Tuning a minibinder against a SprT-like family protein

The starting design is a 68-residue helical minibinder that lies across helices and strands of its target, a SprT-like family protein from Bacteria candidate phyla.

Target sequence: MNNSGKQRDQGWLEDQLYSLWEEHFVDVPRPNPVLITFGRRSKRQLGCIKWADKKTQKIGRLTRHLVPGSYDDKRISIIIVTGYFKDTAIPDEVVLGTIAHEMCHYAHGFNSPLQQLYDHPHKGGVIRKEMQKRELGTLYKTANRWLKENWQNYLKSVR

Starting binder: NVMTDEERAEAFDILRPYMSEEFLEEVREELKSEESPEDASEILFLVVLMVPFAKFLSGEFKNSSKNQ

Backbone model:
Amino acid sequence: MNNSGKQRDQGWLEDQLYSLWEEHFVDVPRPNPVLITFGRRSKRQLGCIKWADKKTQKIGRLTRHLVPGSYDDKRISIIIVTGYFKDTAIPDEVVLGTIAHEMCHYAHGFNSPLQQLYDHPHKGGVIRKEMQKRELGTLYKTANRWLKENWQNYLKSVR
Amino acid sequence: NVMTDEERAEAFDILRPYMSEEFLEEVREELKSEESPEDASEILFLVVLMVPFAKFLSGEFKNSSKNQ
Repeated sequence: MNNSGKQRDQGWLEDQLYSLWEEHFVDVPRPNPVLITFGRRSKRQLGCIKWADKKTQKIGRLTRHLVPGSYDDKRISIIIVTGYFKDTAIPDEVVLGTIAHEMCHYAHGFNSPLQQLYDHPHKGGVIRKEMQKRELGTLYKTANRWLKENWQNYLKSVR
Repeated sequence: NVMTDEERAEAFDILRPYMSEEFLEEVREELKSEESPEDASEILFLVVLMVPFAKFLSGEFKNSSKNQ
């Protein structure tokens, strides 16, 4: 009946990305801006990274004084997580694991100006290995276990 | 996904400490030139998202989120 539960906001999401970056991805160069936002309530795709389209040139121009001349590439990478992750009933570790997954894609050169390191973004366990290397192996396991055990029941409970 | 007038005002309040009035007016003019109100809203939203990225580059975001 009453649906007044706490929700994660945009500021929280930004804090998670940039804290993860500083704590676990500091060696990854930042030749372009990397942003994060909640997307629509996607049941299957929990996270993605993509290029912002033609608007990125306008956005770069409008914000040039905030980050003047610091970027080799004017394209913008956007990490999007499912709108379901606003709900704090979903553990922080699931959201963080999803963000870290997308940061691995960025580091591997997918939707990123960095050198593309692999032909395929998921083949050969590259995300798992990358997260393990970055001391995020426990986060990877915890997030995936929760999703395997709880995600479908969660979706039923909020329909 | 079209921002309300209140949401636009809030967005500009977020930008104001980081932009001179000249740059704020540049943003306003770009939003007026957009044919689609959805595109204008997305541009403003993404411009706002550049602020926390800029703060991250300067090292400021960690202190704002920490309560010690």

The binder's third helix supplies the nonpolar core, with L46, V47, L49 and M50 covering target L35, I59, L62 and T63. On one side, binder E26, E30 and E34 form salt bridges with a basic patch made of target K58, R61 and R64. On the other, binder F53, F56 and F61 gather around target Y18.

Every statement about binding here comes from a prediction, and the structures too are computed rather than measured. Each variant is made from, and compared with, the best design so far, called the parent sequence. Mutations are always in the binder.

1. V47N is predicted to weaken binding greatly. Binder V47 sits in the third helix against target I59, L62 and T63, and with asparagine there the binder cannot be placed reliably. The likely cause is that a polar amide is costly to bury on this mostly nonpolar surface.

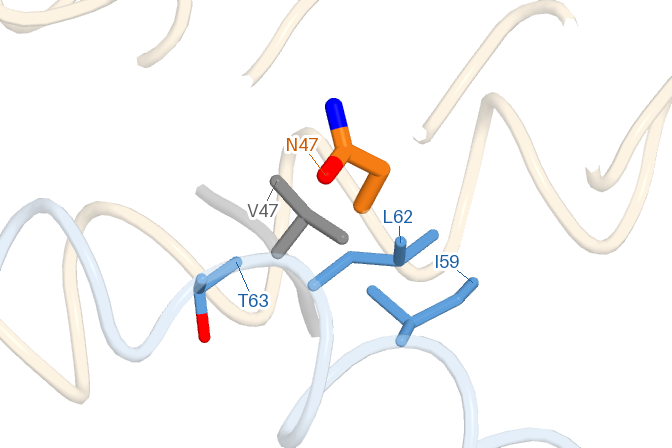
V47N beside target I59, L62 and T63, with the old side chain gray, the new one orange and target residues blue. Dashes in these pictures mark polar contacts in a single prediction; the discussion ignores those that don't recur across predictions.

2. Y18L makes a much poorer predicted binder. Binder Y18 lies in a loop and only grazes target H65 and L66, yet the leucine variant has no dependable bound arrangement. Such light contacts don't explain the loss; the tyrosine may help shape its own loop.

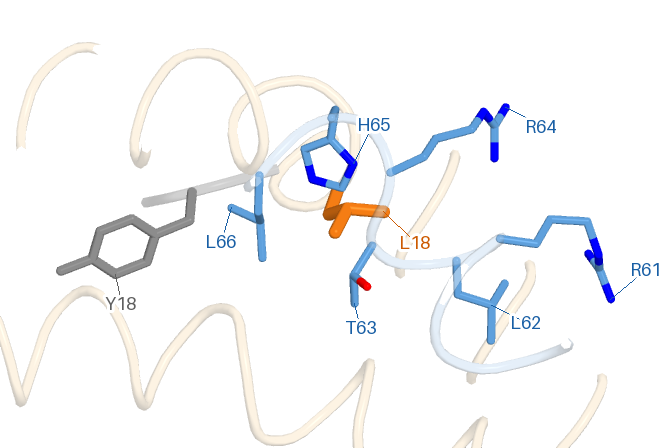
Y18L laid onto the earlier design's pose, near target R64, H65 and L66.

3. P52S+L57E is predicted to strengthen binding. In the third helix, proline's contact with target E14 becomes a serine hydrogen bond, while position 57 trades a contact with target Y71 for a salt bridge to target R30. Both polar side chains find partners, and removing proline may also steady the helix, though neither mutation can be credited separately. Both are carried forward.

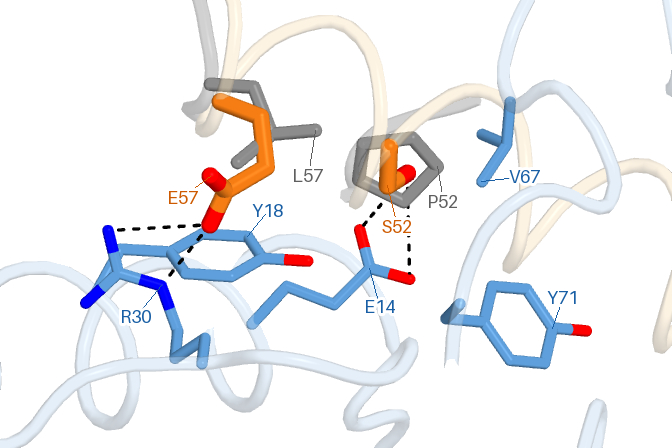
P52S and L57E with target E14, Y18, R30 and Y71.

4. F45E+L49N+A54D is strongly disfavored by the calculation. Along the third helix, position 45 loses target T37, and binder D54 brings a charge near target L66 and V67. Binder N49 stays against target L35 and adds hydrogen bonds to target Q10, E14 and the I36 backbone. These bonds probably fail to repay the cost of stripping water from so many polar groups.

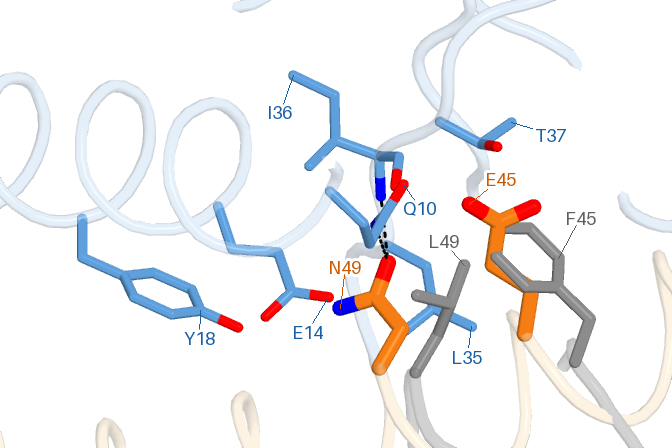
L49N and F45E with target Q10, E14, L35, I36 and T37.

5. E26I+E30G+F53W is expected to reduce affinity. The second helix gives up its salt bridges to target K58, R61 and R64, although the glycine backbone hydrogen bonds to that lysine. Binder W53 spreads over target Y18, R30 and P33 through L35. Lost charge pairing is a plausible cause, but the tryptophan's own effect is unknown.

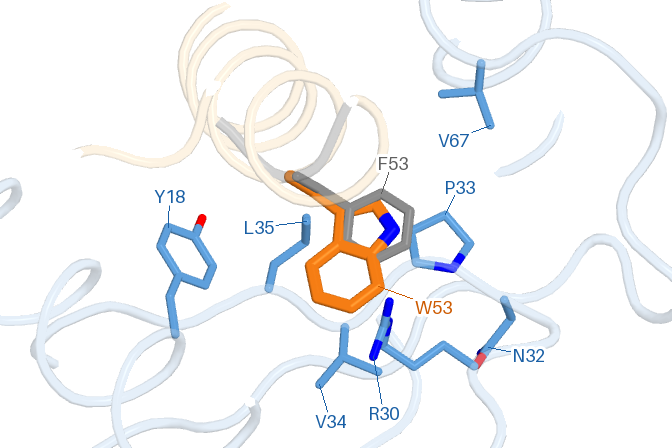
F53W among target Y18, R30, P33, V34 and L35.

6. M19F is predicted to bind better. The methionine in this binder loop rests on target H65, whereas phenylalanine reaches both H65 and L66, taking over the L66 contact from binder Y18. A broad, rigid ring probably covers this part of the target helix more effectively than a flexible chain. M19F joins the parent sequence.

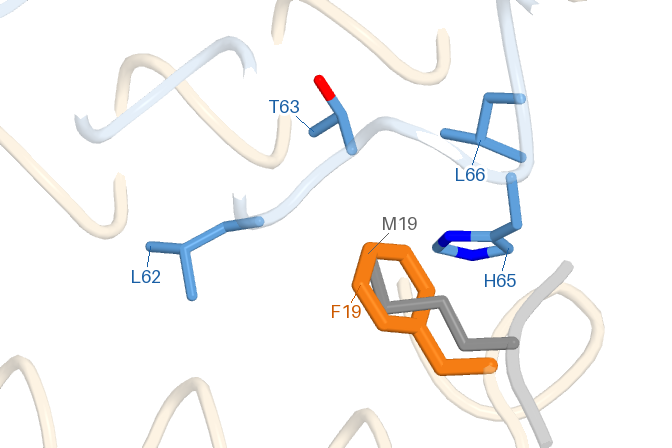
M19F next to target H65 and L66.

7. F53V leaves predicted binding about the same. Binder F53 lies against target P33, V34, L35 and Y71, which valine only brushes, and the backbone hydrogen bond to target Y18 passes to binder S52. The ring apparently contributes less than its contacts suggest. The parent sequence is unchanged.

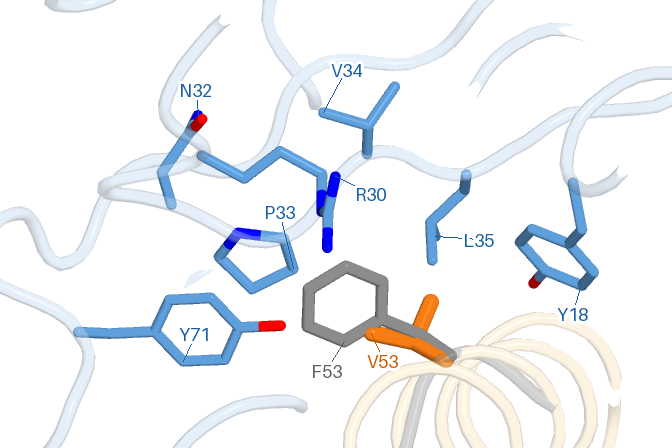
F53V with target Y18, P33, V34, L35 and Y71.

8. F56Y makes no real difference to expected affinity. The tyrosine, in the third helix, keeps target Y18 and E22 and gains a hydrogen bond to the latter, but loses target W21 and R30. The polar gain may simply offset the lost packing, and the mutation is not kept.

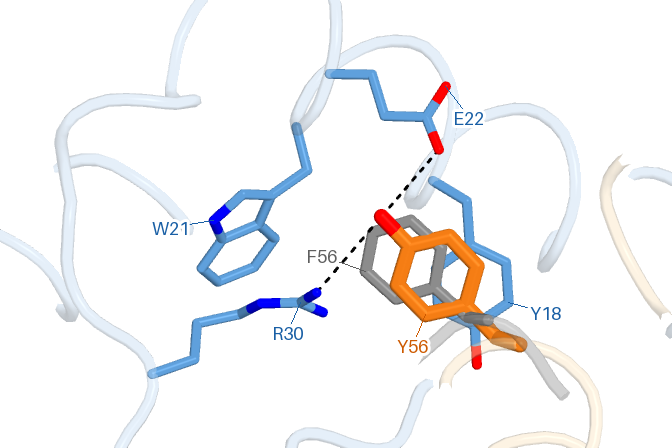
F56Y with target Y18, W21, E22 and R30.

9. E26D+E42Y+F56Y is a poorer predicted binder. Aspartate at 26 retains the charge but loses the salt bridge to target R64, presumably for lack of reach. Binder Y42 lies against target K54 and K55 without glutamate's salt bridge to K55. Since F56Y alone is neutral, the changes to the two glutamates are the likelier cause.

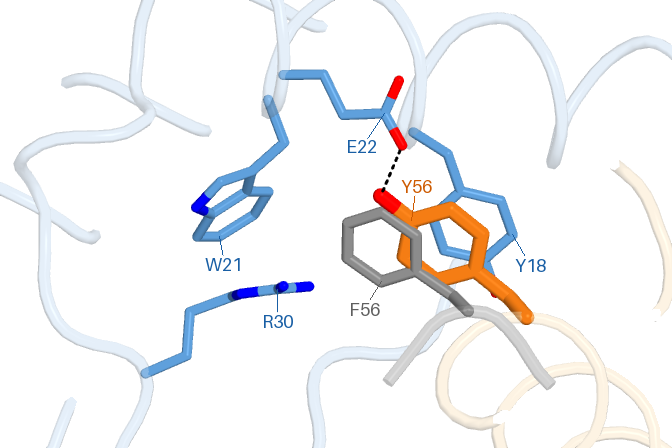
F56Y near target Y18, W21, E22 and R30.

10. E30M+F45V+V51I is expected to reduce affinity sharply. Binder M30 still touches target K58 and L62 but cannot form salt bridges with target K58 and R61, and the bridge from binder E26 to target R64 also goes. Valine at 45 loses target Q10 and T37. Binder I51 gains closer contact with target L66, which apparently cannot compensate.

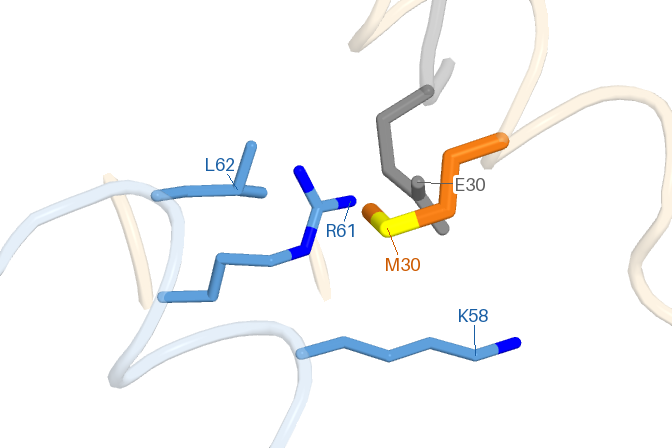
E30M beside target K58, R61 and L62.

11. F19L+V47N is predicted to bind far worse. In the parent sequence, F19 covers target H65 and L66, and V47 meets target L62 and T63. The variant yields no trustworthy complex to compare. V47N has the same effect alone in variant 1, so it is the main suspect.

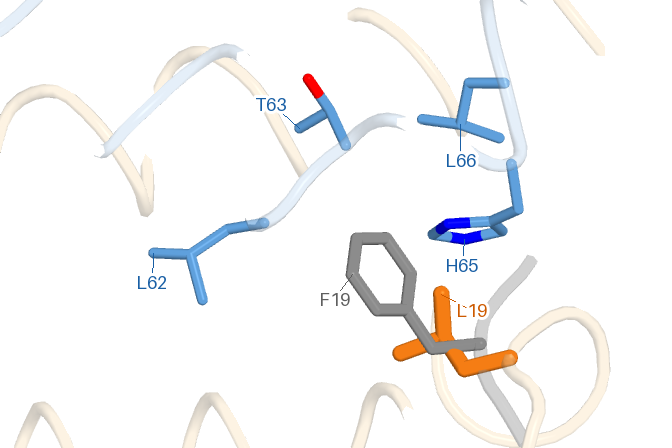
F19L laid onto the earlier design's pose, near target L62, T63, H65 and L66.

12. E34D+F53V is heavily disfavored by the calculation. Binder loop residue 34 keeps its salt bridge to target K58, and V53 again makes only glancing contacts. Elsewhere, binder E26 and E42 lose their bridges to target R64 and K55. As F53V alone is neutral, the shorter aspartate may be shifting the binder to hold its partner, though a joint effect is possible.

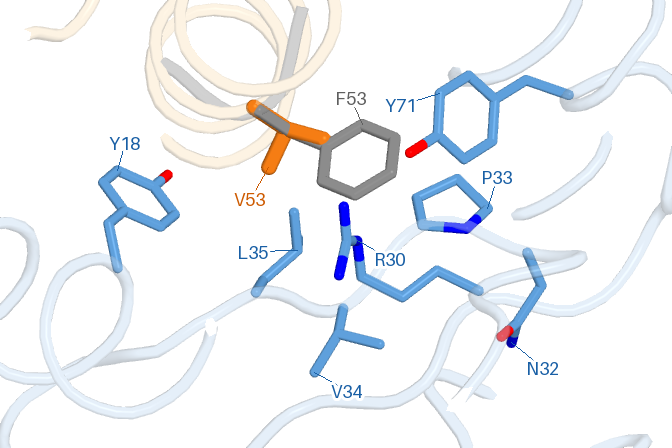
F53V near target Y18, V34, L35 and Y71.

13. E29A+F53V+F61W is expected to enhance affinity. In the fourth helix, binder F61 touches only target Y18, while the larger tryptophan also spans target D15 and E22. Position 29 has no lasting target contact before or after, and V53 sits loosely as it does in variant 7. That points to the tryptophan, although no variant isolates it. All three mutations enter the parent sequence.

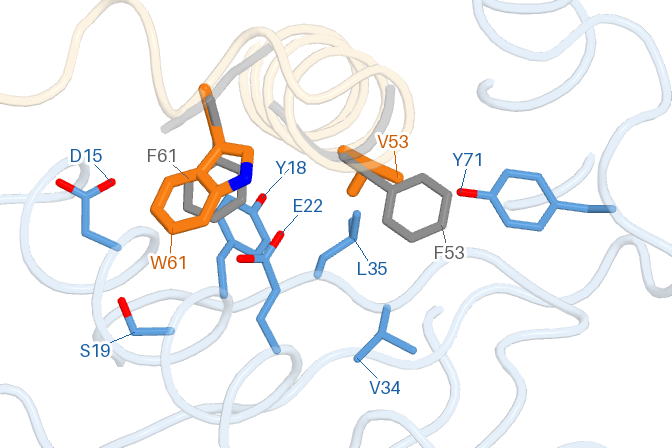
F53V and F61W with target D15, Y18, E22, L35 and Y71.

14. F19L+L46V is predicted to weaken binding. Binder L19 still meets target H65 and L66, and V46 in the third helix still meets target I59, so their contacts alone don't explain the result. Both side chains are smaller and may fill the same spaces less snugly.

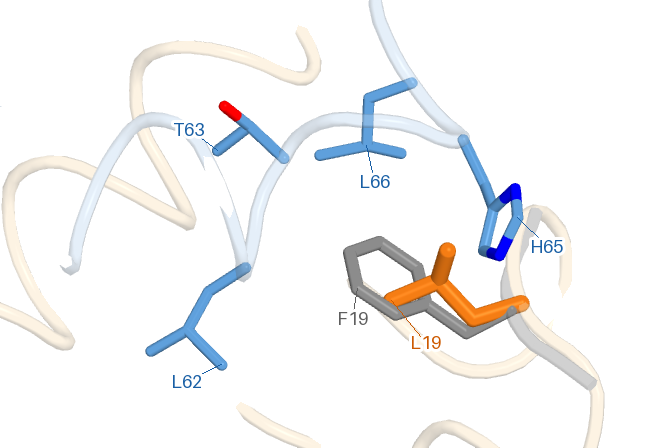
F19L beside target H65 and L66.

15. E26H+V53F is disfavored by the calculation. Histidine at 26 loses the salt bridge to target R64 and only skims target L62. The restored phenylalanine makes broad contact with target R30, P33, V34, L35 and Y71. Given the near equivalence of valine and phenylalanine in variant 7, the missing salt bridge is the more probable cause.

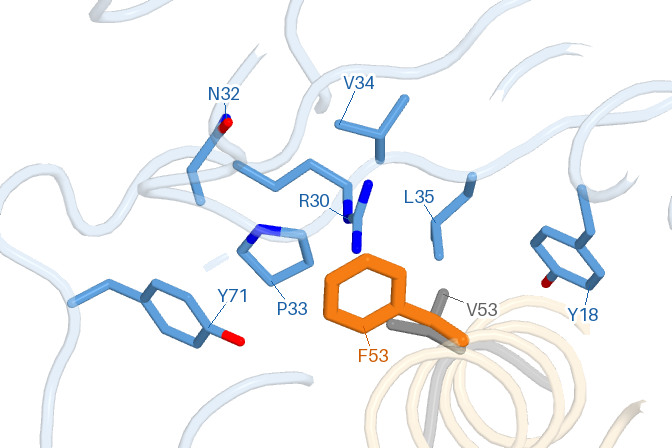
V53F among target R30, P33, V34, L35 and Y71.

16. F19L+E26S+E30V gives a far poorer predicted binder. Binder L19 keeps target L66 but loses H65, while binder S26 and V30 forfeit the salt bridges to target R64, K58 and R61. Packing and charge pairing thin out along the same target helix, and the losses probably add up.

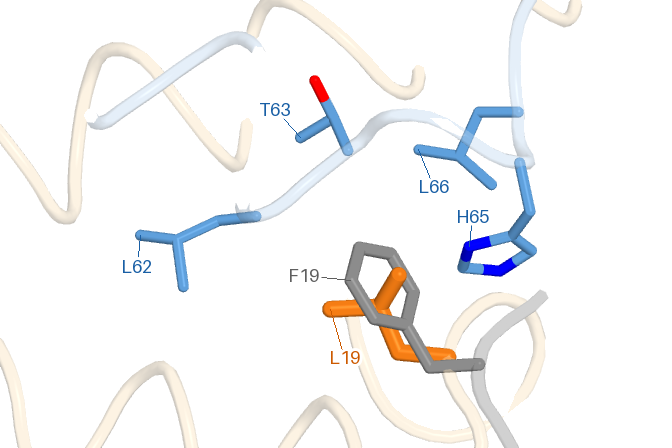
F19L with target L62, T63, H65 and L66.

17. E30L is predicted to weaken binding severely. Glutamate here lies against target K58 and L62 and pairs with target K58 and R61, whereas leucine holds no stable contact. The bridge from binder E26 to target R64 disappears as well. This single mutation suggests that E30 helps position the second helix on the basic patch, a job for which a nonpolar side chain is poorly suited.

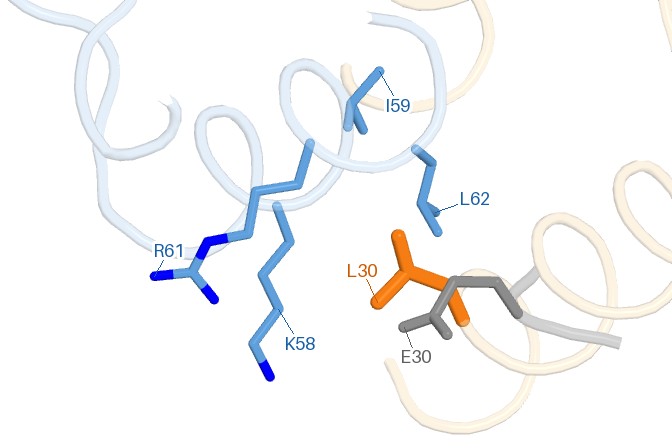
E30L with target K58, I59, R61 and L62.

18. E34Y+E42D+F45M is expected to reduce affinity by a large margin. Binder Y34 touches target K58 without a salt bridge, M45 lets go of target T37, and binder E26 again parts from target R64. Binder D42 gains a salt bridge to target K55, seemingly too little to offset these losses.

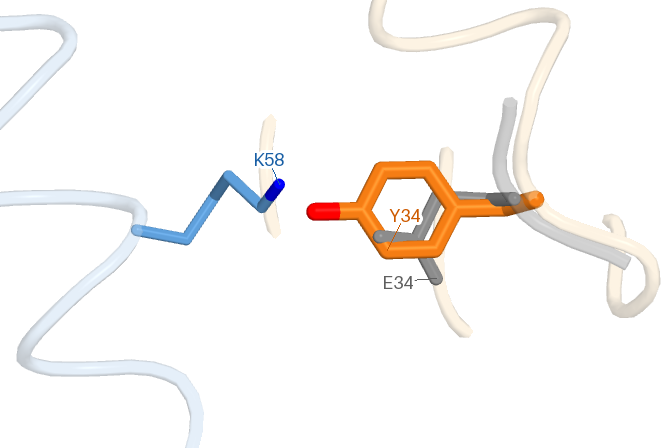
E34Y next to target K58.

19. L49I is predicted to bind worse. Both isomers contact target Q10 and L35 from the third helix, so the contacts offer no clear explanation. Isoleucine branches closer to the backbone, which may suit the helix or the local fit less well.

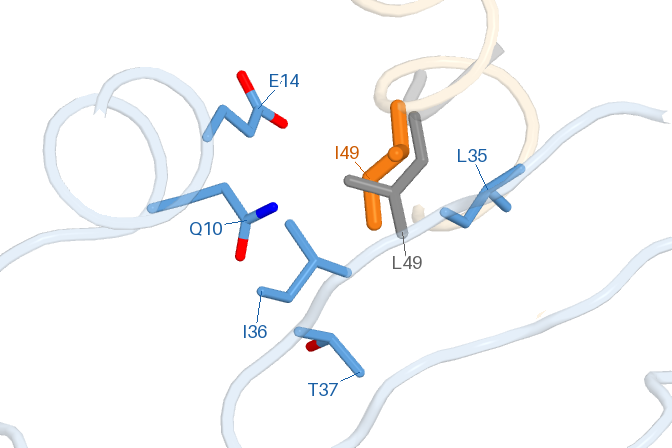
L49I with target Q10, E14, L35 and T37.

The best design overall is variant 13, which carries M19F+E29A+P52S+F53V+L57E+F61W and is predicted to bind far better than the starting design.

Final binder: NVMTDEERAEAFDILRPYFSEEFLEEVRAELKSEESPEDASEILFLVVLMVSVAKFESGEWKNSSKNQ

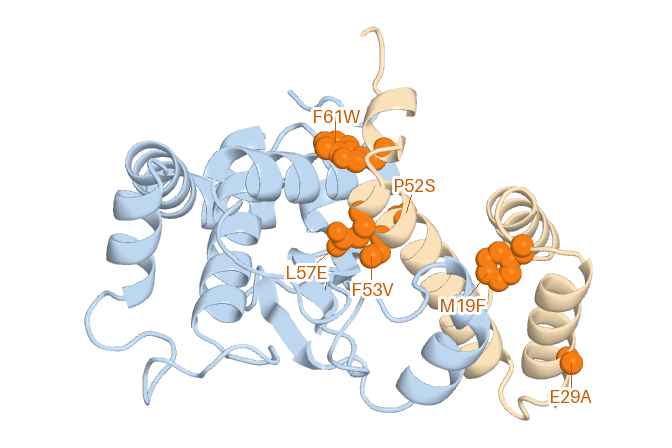
The whole final complex, with the target pale blue, the binder pale orange and side chains that differ from the start as orange spheres.

For this target, the predictions favor a nonpolar core with well-placed charges around it. In the core, they favor binder F45 on target T37, L46 on target I59, V47 on target L62 and T63, and L49 on target L35. Variants that make these positions polar or smaller all fare worse, mostly in combination with other mutations, and even isoleucine at 49 is disfavored.

Facing target K58, R61 and R64, the predictions favor glutamate at binder positions 26, 30 and 34, with the most direct evidence at 30. Length seems to matter along with charge, since variants with aspartate at 26 or 34 also lose ground. Farther along the interface, binder S52 and E57 are favored together as polar partners for target E14 and R30.

At the edges, the calculation prefers aromatic rings: binder Y18 and F19 by target H65 and L66, and probably W61 across target D15, Y18 and E22. Binder position 53 accepts valine or phenylalanine, and 56 accepts phenylalanine or tyrosine. The changes to avoid, on these predictions, are burying polar groups in the core, replacing the loop aromatics with leucine, and shortening or neutralizing the glutamates that face the basic patch.